Scientist: The target is malate dehydrogenase from Nitrobacteraceae, possibly a single domain of it: MSLSSPDNAVDQIVALCRRFPLFAERLRSRQQHRAPFEIKDEYDVQDLLHAILKLHFDDVRPEEHTPSYAGSSSRVDFHLPKERVVVEAKMTRASLGQKEVANQLIIDANRYRTVPGVETLICLVYDPEKRCQNPTALERDVEASGAQLCVKAVVCPQGL

The starting design is a 63-residue minibinder: MTEEEKRELRETLKDIIEIMKEIMRELGLDTEQDRKNLASAVAALIKLFLRMIKRAEEEEEEQ

Where do they meet?

Colleague: The binder's two helices, joined by a loop, cover a hydrophobic patch that includes target F23, L27, F37, L48, A51 and L55. Helix 1 also faces target R26, R30 and R34, while helix 2 faces target K40, D44 and D47. These structures, and every binding outcome drawn from them, are computed rather than measured.

Scientist: The first step combines E11D and D15S in helix 1 with A44D and R55Q in helix 2. What happens?

Colleague: Binder E11 grazes target R34, D15 pairs with target R30 and R34, and A44 rests on target H50 and A51. Binder R55 engages target D44, K40 and the E38 backbone. Predicted binding is far weaker, with no reliable pose. An aspartate at 44 may be costly to bury, but no single swap can be blamed.

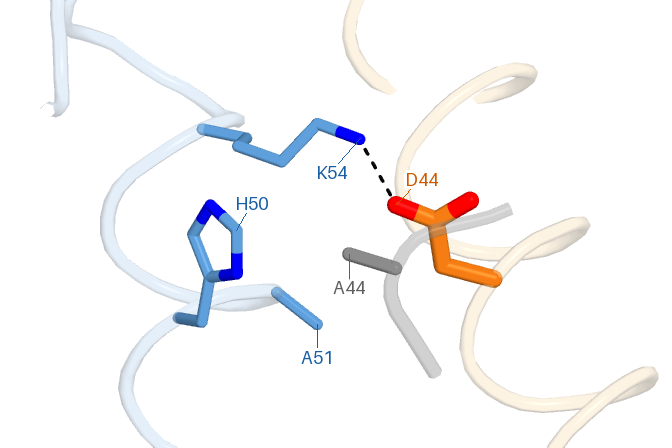
A44D beside target H50, A51 and K54, with the old side chain gray, the new one orange and target residues blue. Throughout, dashed lines are the polar contacts of just the one model drawn; the description keeps to bonds found in a majority of the models.

Scientist: What about A41S, where the helix 2 alanine touches target L55?

Colleague: Predicted binding is essentially unchanged. Serine contacts target K54 and L55 and hydrogen-bonds to the target A51 backbone, while binder E26 loses its salt bridge to target R26. Gain and loss may cancel, and the swap is not kept.

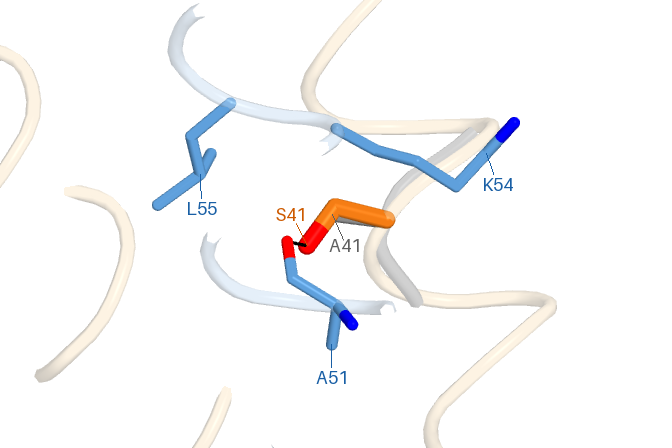
A41S with target A51, K54 and L55.

Scientist: In helix 2, K47 forms a salt bridge with target D47. How does K47Y fare?

Colleague: It underperforms in silico. Tyrosine only brushes target D47. Binder M52 gains contact with target D44, but binder L48 loses it, and binder L45 leaves target L48. The bulky ring may disturb neighboring packing.

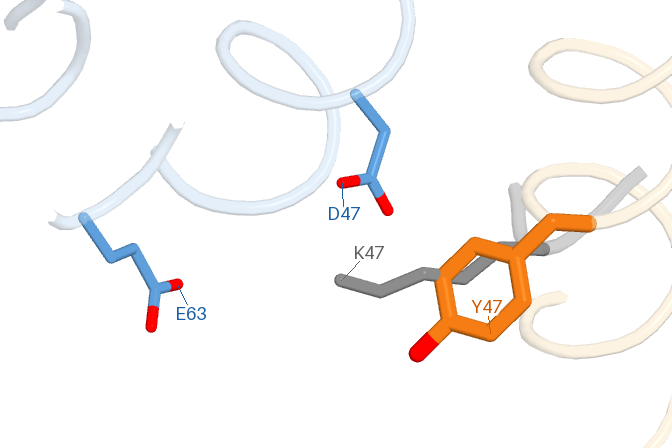
K47Y with target D47 and E63.

Scientist: And D15E, lengthening the helix 1 acid that pairs with target R30 and R34?

Colleague: Predicted binding stays about level. Glutamate lies against target R30 without either salt bridge, and binder I19 now touches that arginine too. Those charge pairs seem dispensable, perhaps because water competes for them.

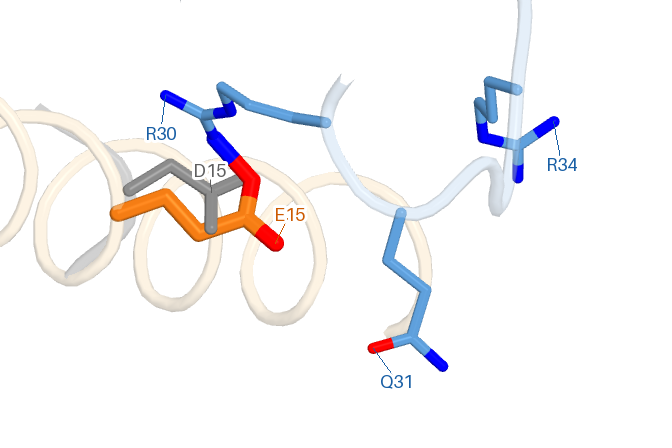
D15E with target R30, Q31 and R34.

Scientist: M52 in helix 2 sits against the target loop at F37, E38 and I39. What does M52N do?

Colleague: It leaves predicted binding much the same. Asparagine still touches target F37 and hydrogen-bonds to the target E38 backbone, which may compensate for the smaller hydrophobic surface.

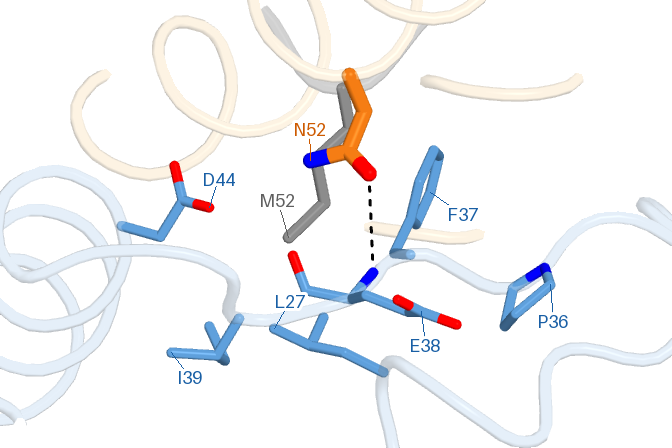
M52N with target F37, E38, I39 and nearby residues.

Scientist: Suppose helix 2 takes S40W, L45M, L48T and R55H together.

Colleague: Binder S40 hydrogen-bonds to target K54, and binder L45 touches target L48 and A51. Binder L48 meets target D44, D47 and L48, while binder R55 pairs with target D44. Predicted binding is greatly reduced, and no dependable pose emerges. Shortening a central leucine while removing the arginine could undermine this helix's hold, though the effects cannot be separated.

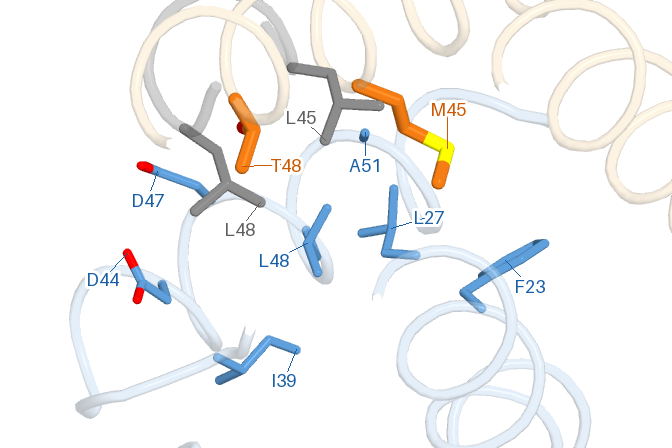
L48T and L45M among target residues including D44, D47, L48 and A51.

Scientist: E22 in helix 1 makes a salt bridge to target R26. What follows from E22D?

Colleague: There is little change in predicted binding. The shorter acid has no lasting target contact, and binder I16 picks up target L27. That bridge apparently contributes little, or the new packing offsets it.

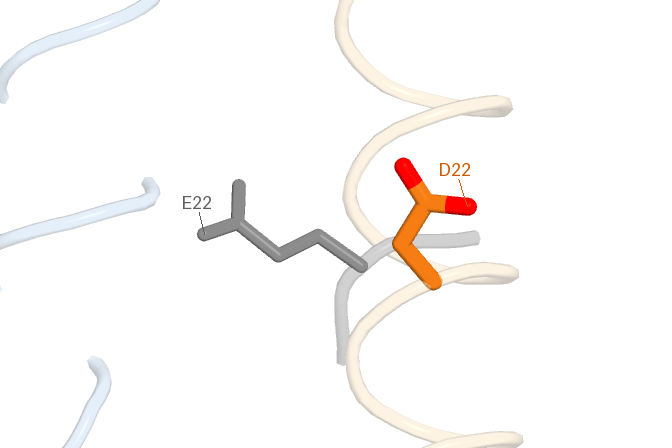
E22D, with the old binder laid onto the new pose and no target residue close enough to draw.

Scientist: How about L27I in helix 1, with S40F, A41Q and L48F in helix 2?

Colleague: Binder L27 touches target L16, binder S40 and A41 meet target K54 and L55 respectively, and binder L48 lies on target D44, D47 and L48. The set is predicted to impair binding. The pose shifts: I27 touches target A15 and L16, F40 has no steady partner, Q41 meets target L55, and F48 retains only target D47. Binder N37 loses its hydrogen bond to the target L55 backbone. The added bulk may keep helix 2 from seating as before.

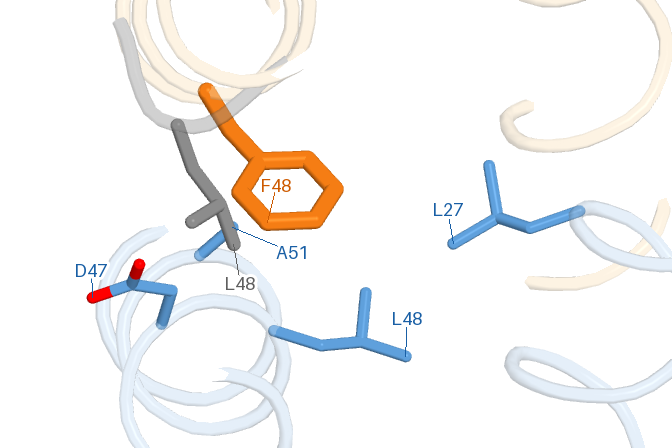
L48F with target L27, D47, L48 and A51, the old binder laid onto the new pose.

Scientist: S40E puts an acid where the helix 2 serine hydrogen-bonds to target K54. What is the result?

Colleague: Predicted binding is weaker. Glutamate does form a salt bridge with target K54, but binder N37 loses its bond to the target L55 backbone, and binder L27 leaves target L16. Accommodating the longer side chain may cost more than the charge pair returns.

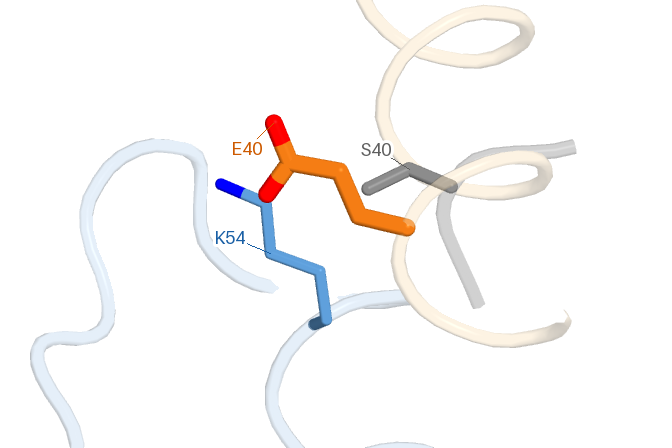
S40E with target K54.

Scientist: Consider L27F in helix 1, plus S40Y, F49Y and R51P in helix 2.

Colleague: Binder L27 and S40 contact target L16 and K54 respectively, and F49 rests on target L27 and F37. Binder R51 bridges to target D44 and D47 and bonds to the target Y43 backbone. This variant underperforms by a wide margin in silico, without a trustworthy pose. Proline removes the charge and tends to break helices, making it a plausible but unproven cause.

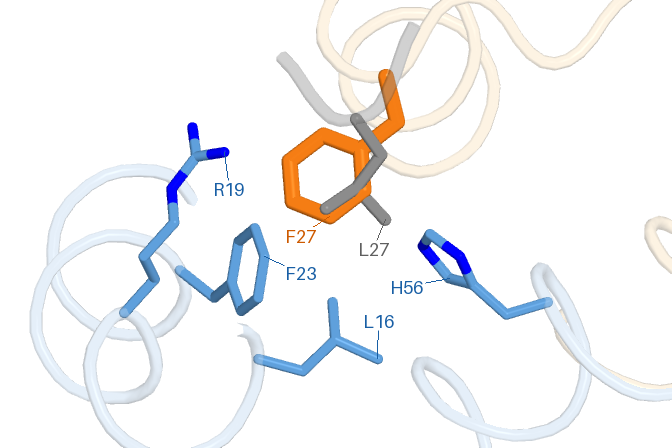
L27F with target L16, R19, F23 and H56.

Scientist: What of A41V, L45V, M52R and R55Y, all in helix 2?

Colleague: Binder A41 touches target L55, L45 meets target L48 and A51, M52 covers the target F37 loop, and R55 pairs with target D44. Predicted binding is much weaker, and the placement is too uncertain to read contacts. Valines favor helices less, and tyrosine cannot replace the salt bridge; either could contribute.

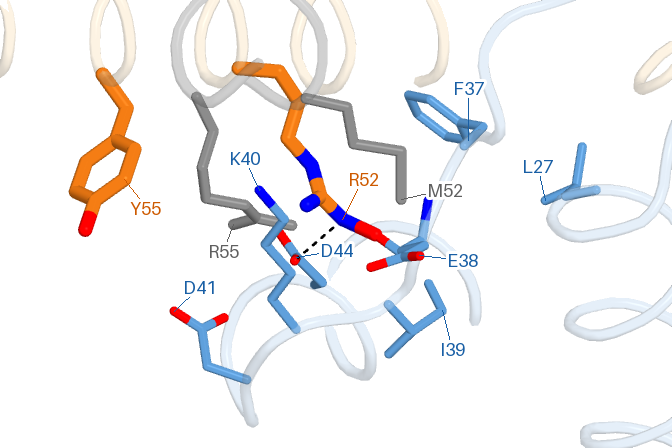
M52R and R55Y with target residues including F37, E38, K40 and D44.

Scientist: And D34E in the loop, with K47E, L48I and A56S in helix 2?

Colleague: Binder D34 and A56 only skim target L55 and A35 respectively. Binder K47 pairs with target D47, and binder L48 touches target D44, D47 and L48. Predicted binding is roughly unchanged. E34 hydrogen-bonds to target H56, I48 keeps target D47, and E47 and S56 have no stable partners. The lysine's bridge thus seems expendable here, suggesting that K47Y suffers from more than lost charge.

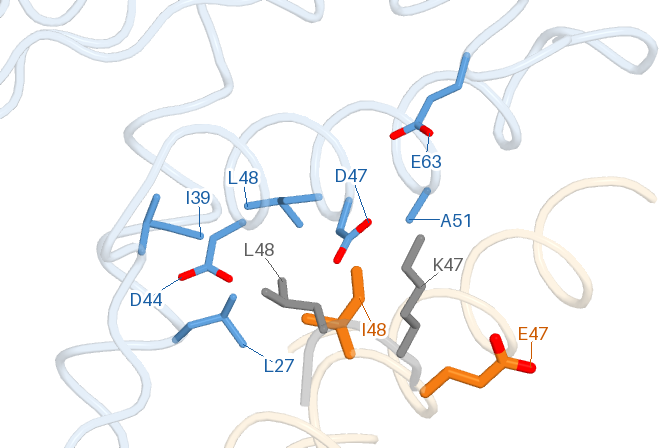
L48I and K47E with target residues including D44, D47 and L48.

Scientist: R55 in helix 2 pairs with target D44, bonds to the target E38 backbone and lies against the like-charged target K40. What does R55K do alone?

Colleague: Predicted binding is reduced, and the pose becomes unreliable. Lysine preserves the charge, so arginine's reach and its broad, hydrogen-bonding guanidinium group probably matter.

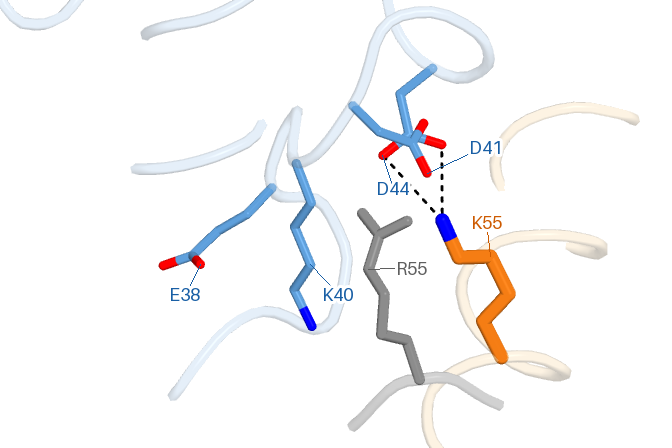
R55K with target E38, K40, D41 and D44.

Scientist: Take I23Y in helix 1, with L48K, F49W and R55Q in helix 2.

Colleague: Binder I23 touches target F23 and L55, binder L48 and R55 both meet target D44, and F49 lies on target L27 and F37. These swaps are predicted to impair binding severely, leaving no credible pose. Crowding, a buried charge and the missing arginine are all possible causes. The starting sequence remains the best design so far.

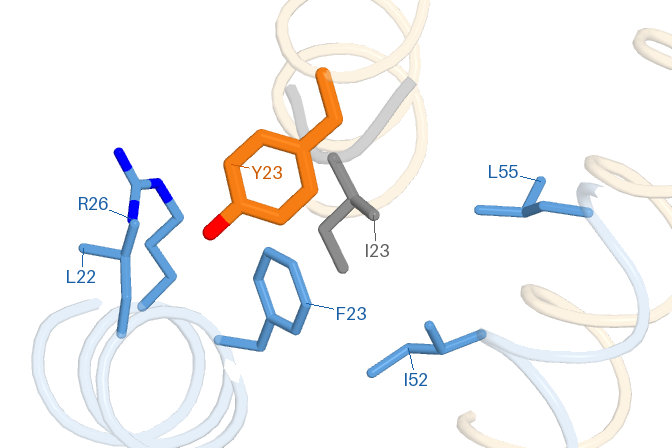
I23Y laid onto the earlier design's pose, with target L22, F23, R26, I52 and L55.

Scientist: I19 in helix 1 contacts target L27. How does I19T compare?

Colleague: Predicted binding is stronger, making this the best design so far. Threonine sits against target F23 and R26 and hydrogen-bonds to that arginine. Binder I16 gains target R26 and L27, and M20 gains target F23, although some contacts disappear, including those of binder I23 and N37 with target L55. A smaller, polar side chain may let helix 1 settle differently.

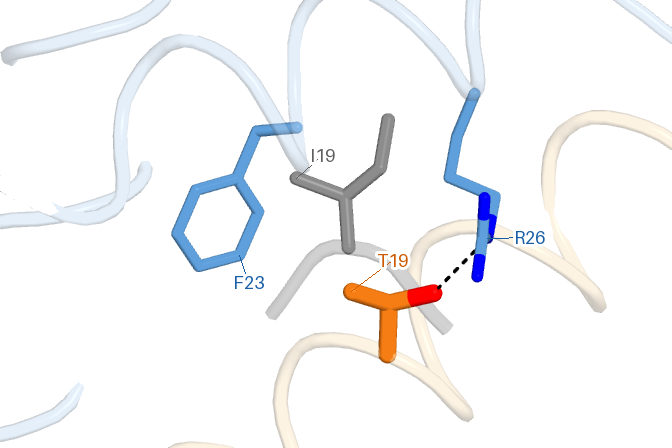
I19T with target F23 and R26, the old binder laid onto the new pose.

Scientist: On that background, what about T31L, at a loop position with no steady target contact?

Colleague: It outperforms the best design so far in silico and is carried forward. Leucine has no steady partner either, so direct contacts do not explain the result. Elsewhere, binder I16, M24 and L29 gain target F23, I52 and L16 respectively, while binder D15, E26 and D34 lose target R30, R19 and H56. A change in loop shape might be responsible.

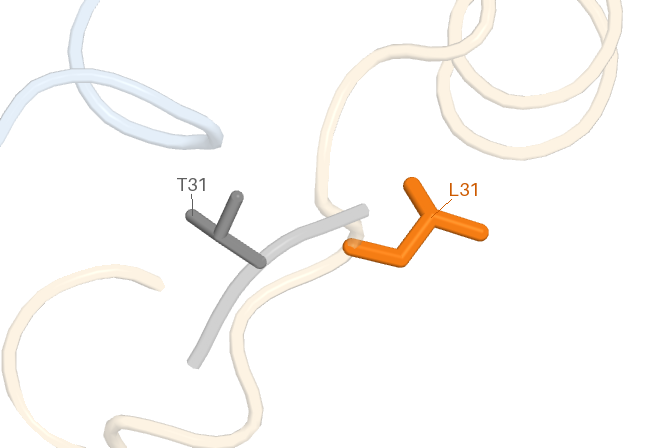
T31L, with the old binder laid onto the new pose and no target residue near enough to show.

Scientist: Now add I23T in helix 1, D30P and E32L in the loop, and A44V in helix 2.

Colleague: At this point, binder I23 touches target R19, L22 and F23, and D30 bonds through its backbone to target H56. Binder E32 has no regular partner, and A44 meets target H50 and A51. Predicted binding is improved, and the swaps are kept. T23 retains target R19 and F23, while P30 preserves the backbone bond and leans on target H56. L32 lies along target H56, F57 and D58, its backbone bonding to that of target L55. V44 touches target D47 and H50. A stiffer, better-packed loop may explain the gain, but no swap is isolated.

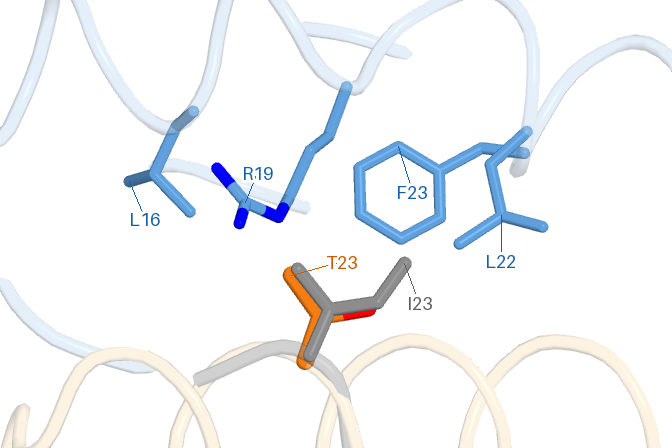
I23T with target L16, R19, L22 and F23.

Scientist: Which design is best overall?

Colleague: The one carrying I19T, I23T, D30P, T31L, E32L and A44V: MTEEEKRELRETLKDIIETMKETMRELGLPLLQDRKNLASAVAVLIKLFLRMIKRAEEEEEEQ

Its predicted binding is far stronger than the starting design's, and its interface is modelled with confidence.

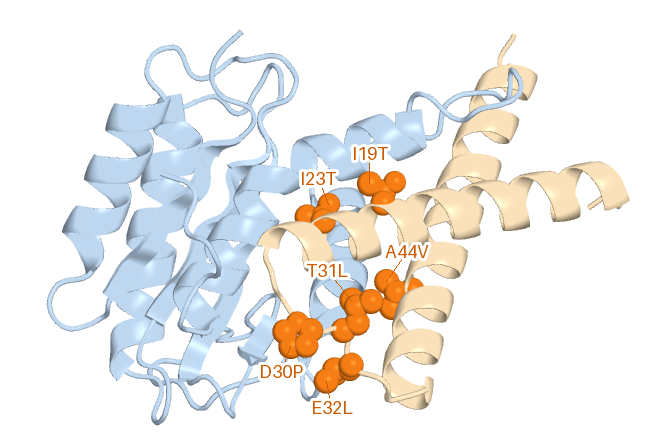
The final complex, with the target pale blue, the binder pale orange and side chains that differ from the start as orange spheres.

Scientist: So what does this target want from a binder?

Colleague: The predictions favor a hydrophobic core with arginines beside it. Binder I16, M20 and M24 cover the patch around target F23 and I52, and binder L45 and L48 meet target A51 and L48 respectively. Binder F49, M52 and I53 gather around target F37, though asparagine is tolerated at 52. Binder R51 and R55 pair with the target's acidic D44 region and bond to its backbone, with the clearest evidence for arginine at 55.

They also favor threonine at binder 19, leucine at 31 and, as a group, T23, P30, L32 and V44, with the loop lying against target H56 through D58. Binder positions 40 and 41 appear best kept small, whereas the salt bridges from 15, 22 and 47 seem negotiable. The predictions argue against replacing R55, even with lysine, and against tyrosine at 47 or glutamate at 40. Less certainly, because those swaps come in groups, they discourage proline within helix 2 and new charges or larger rings in the core.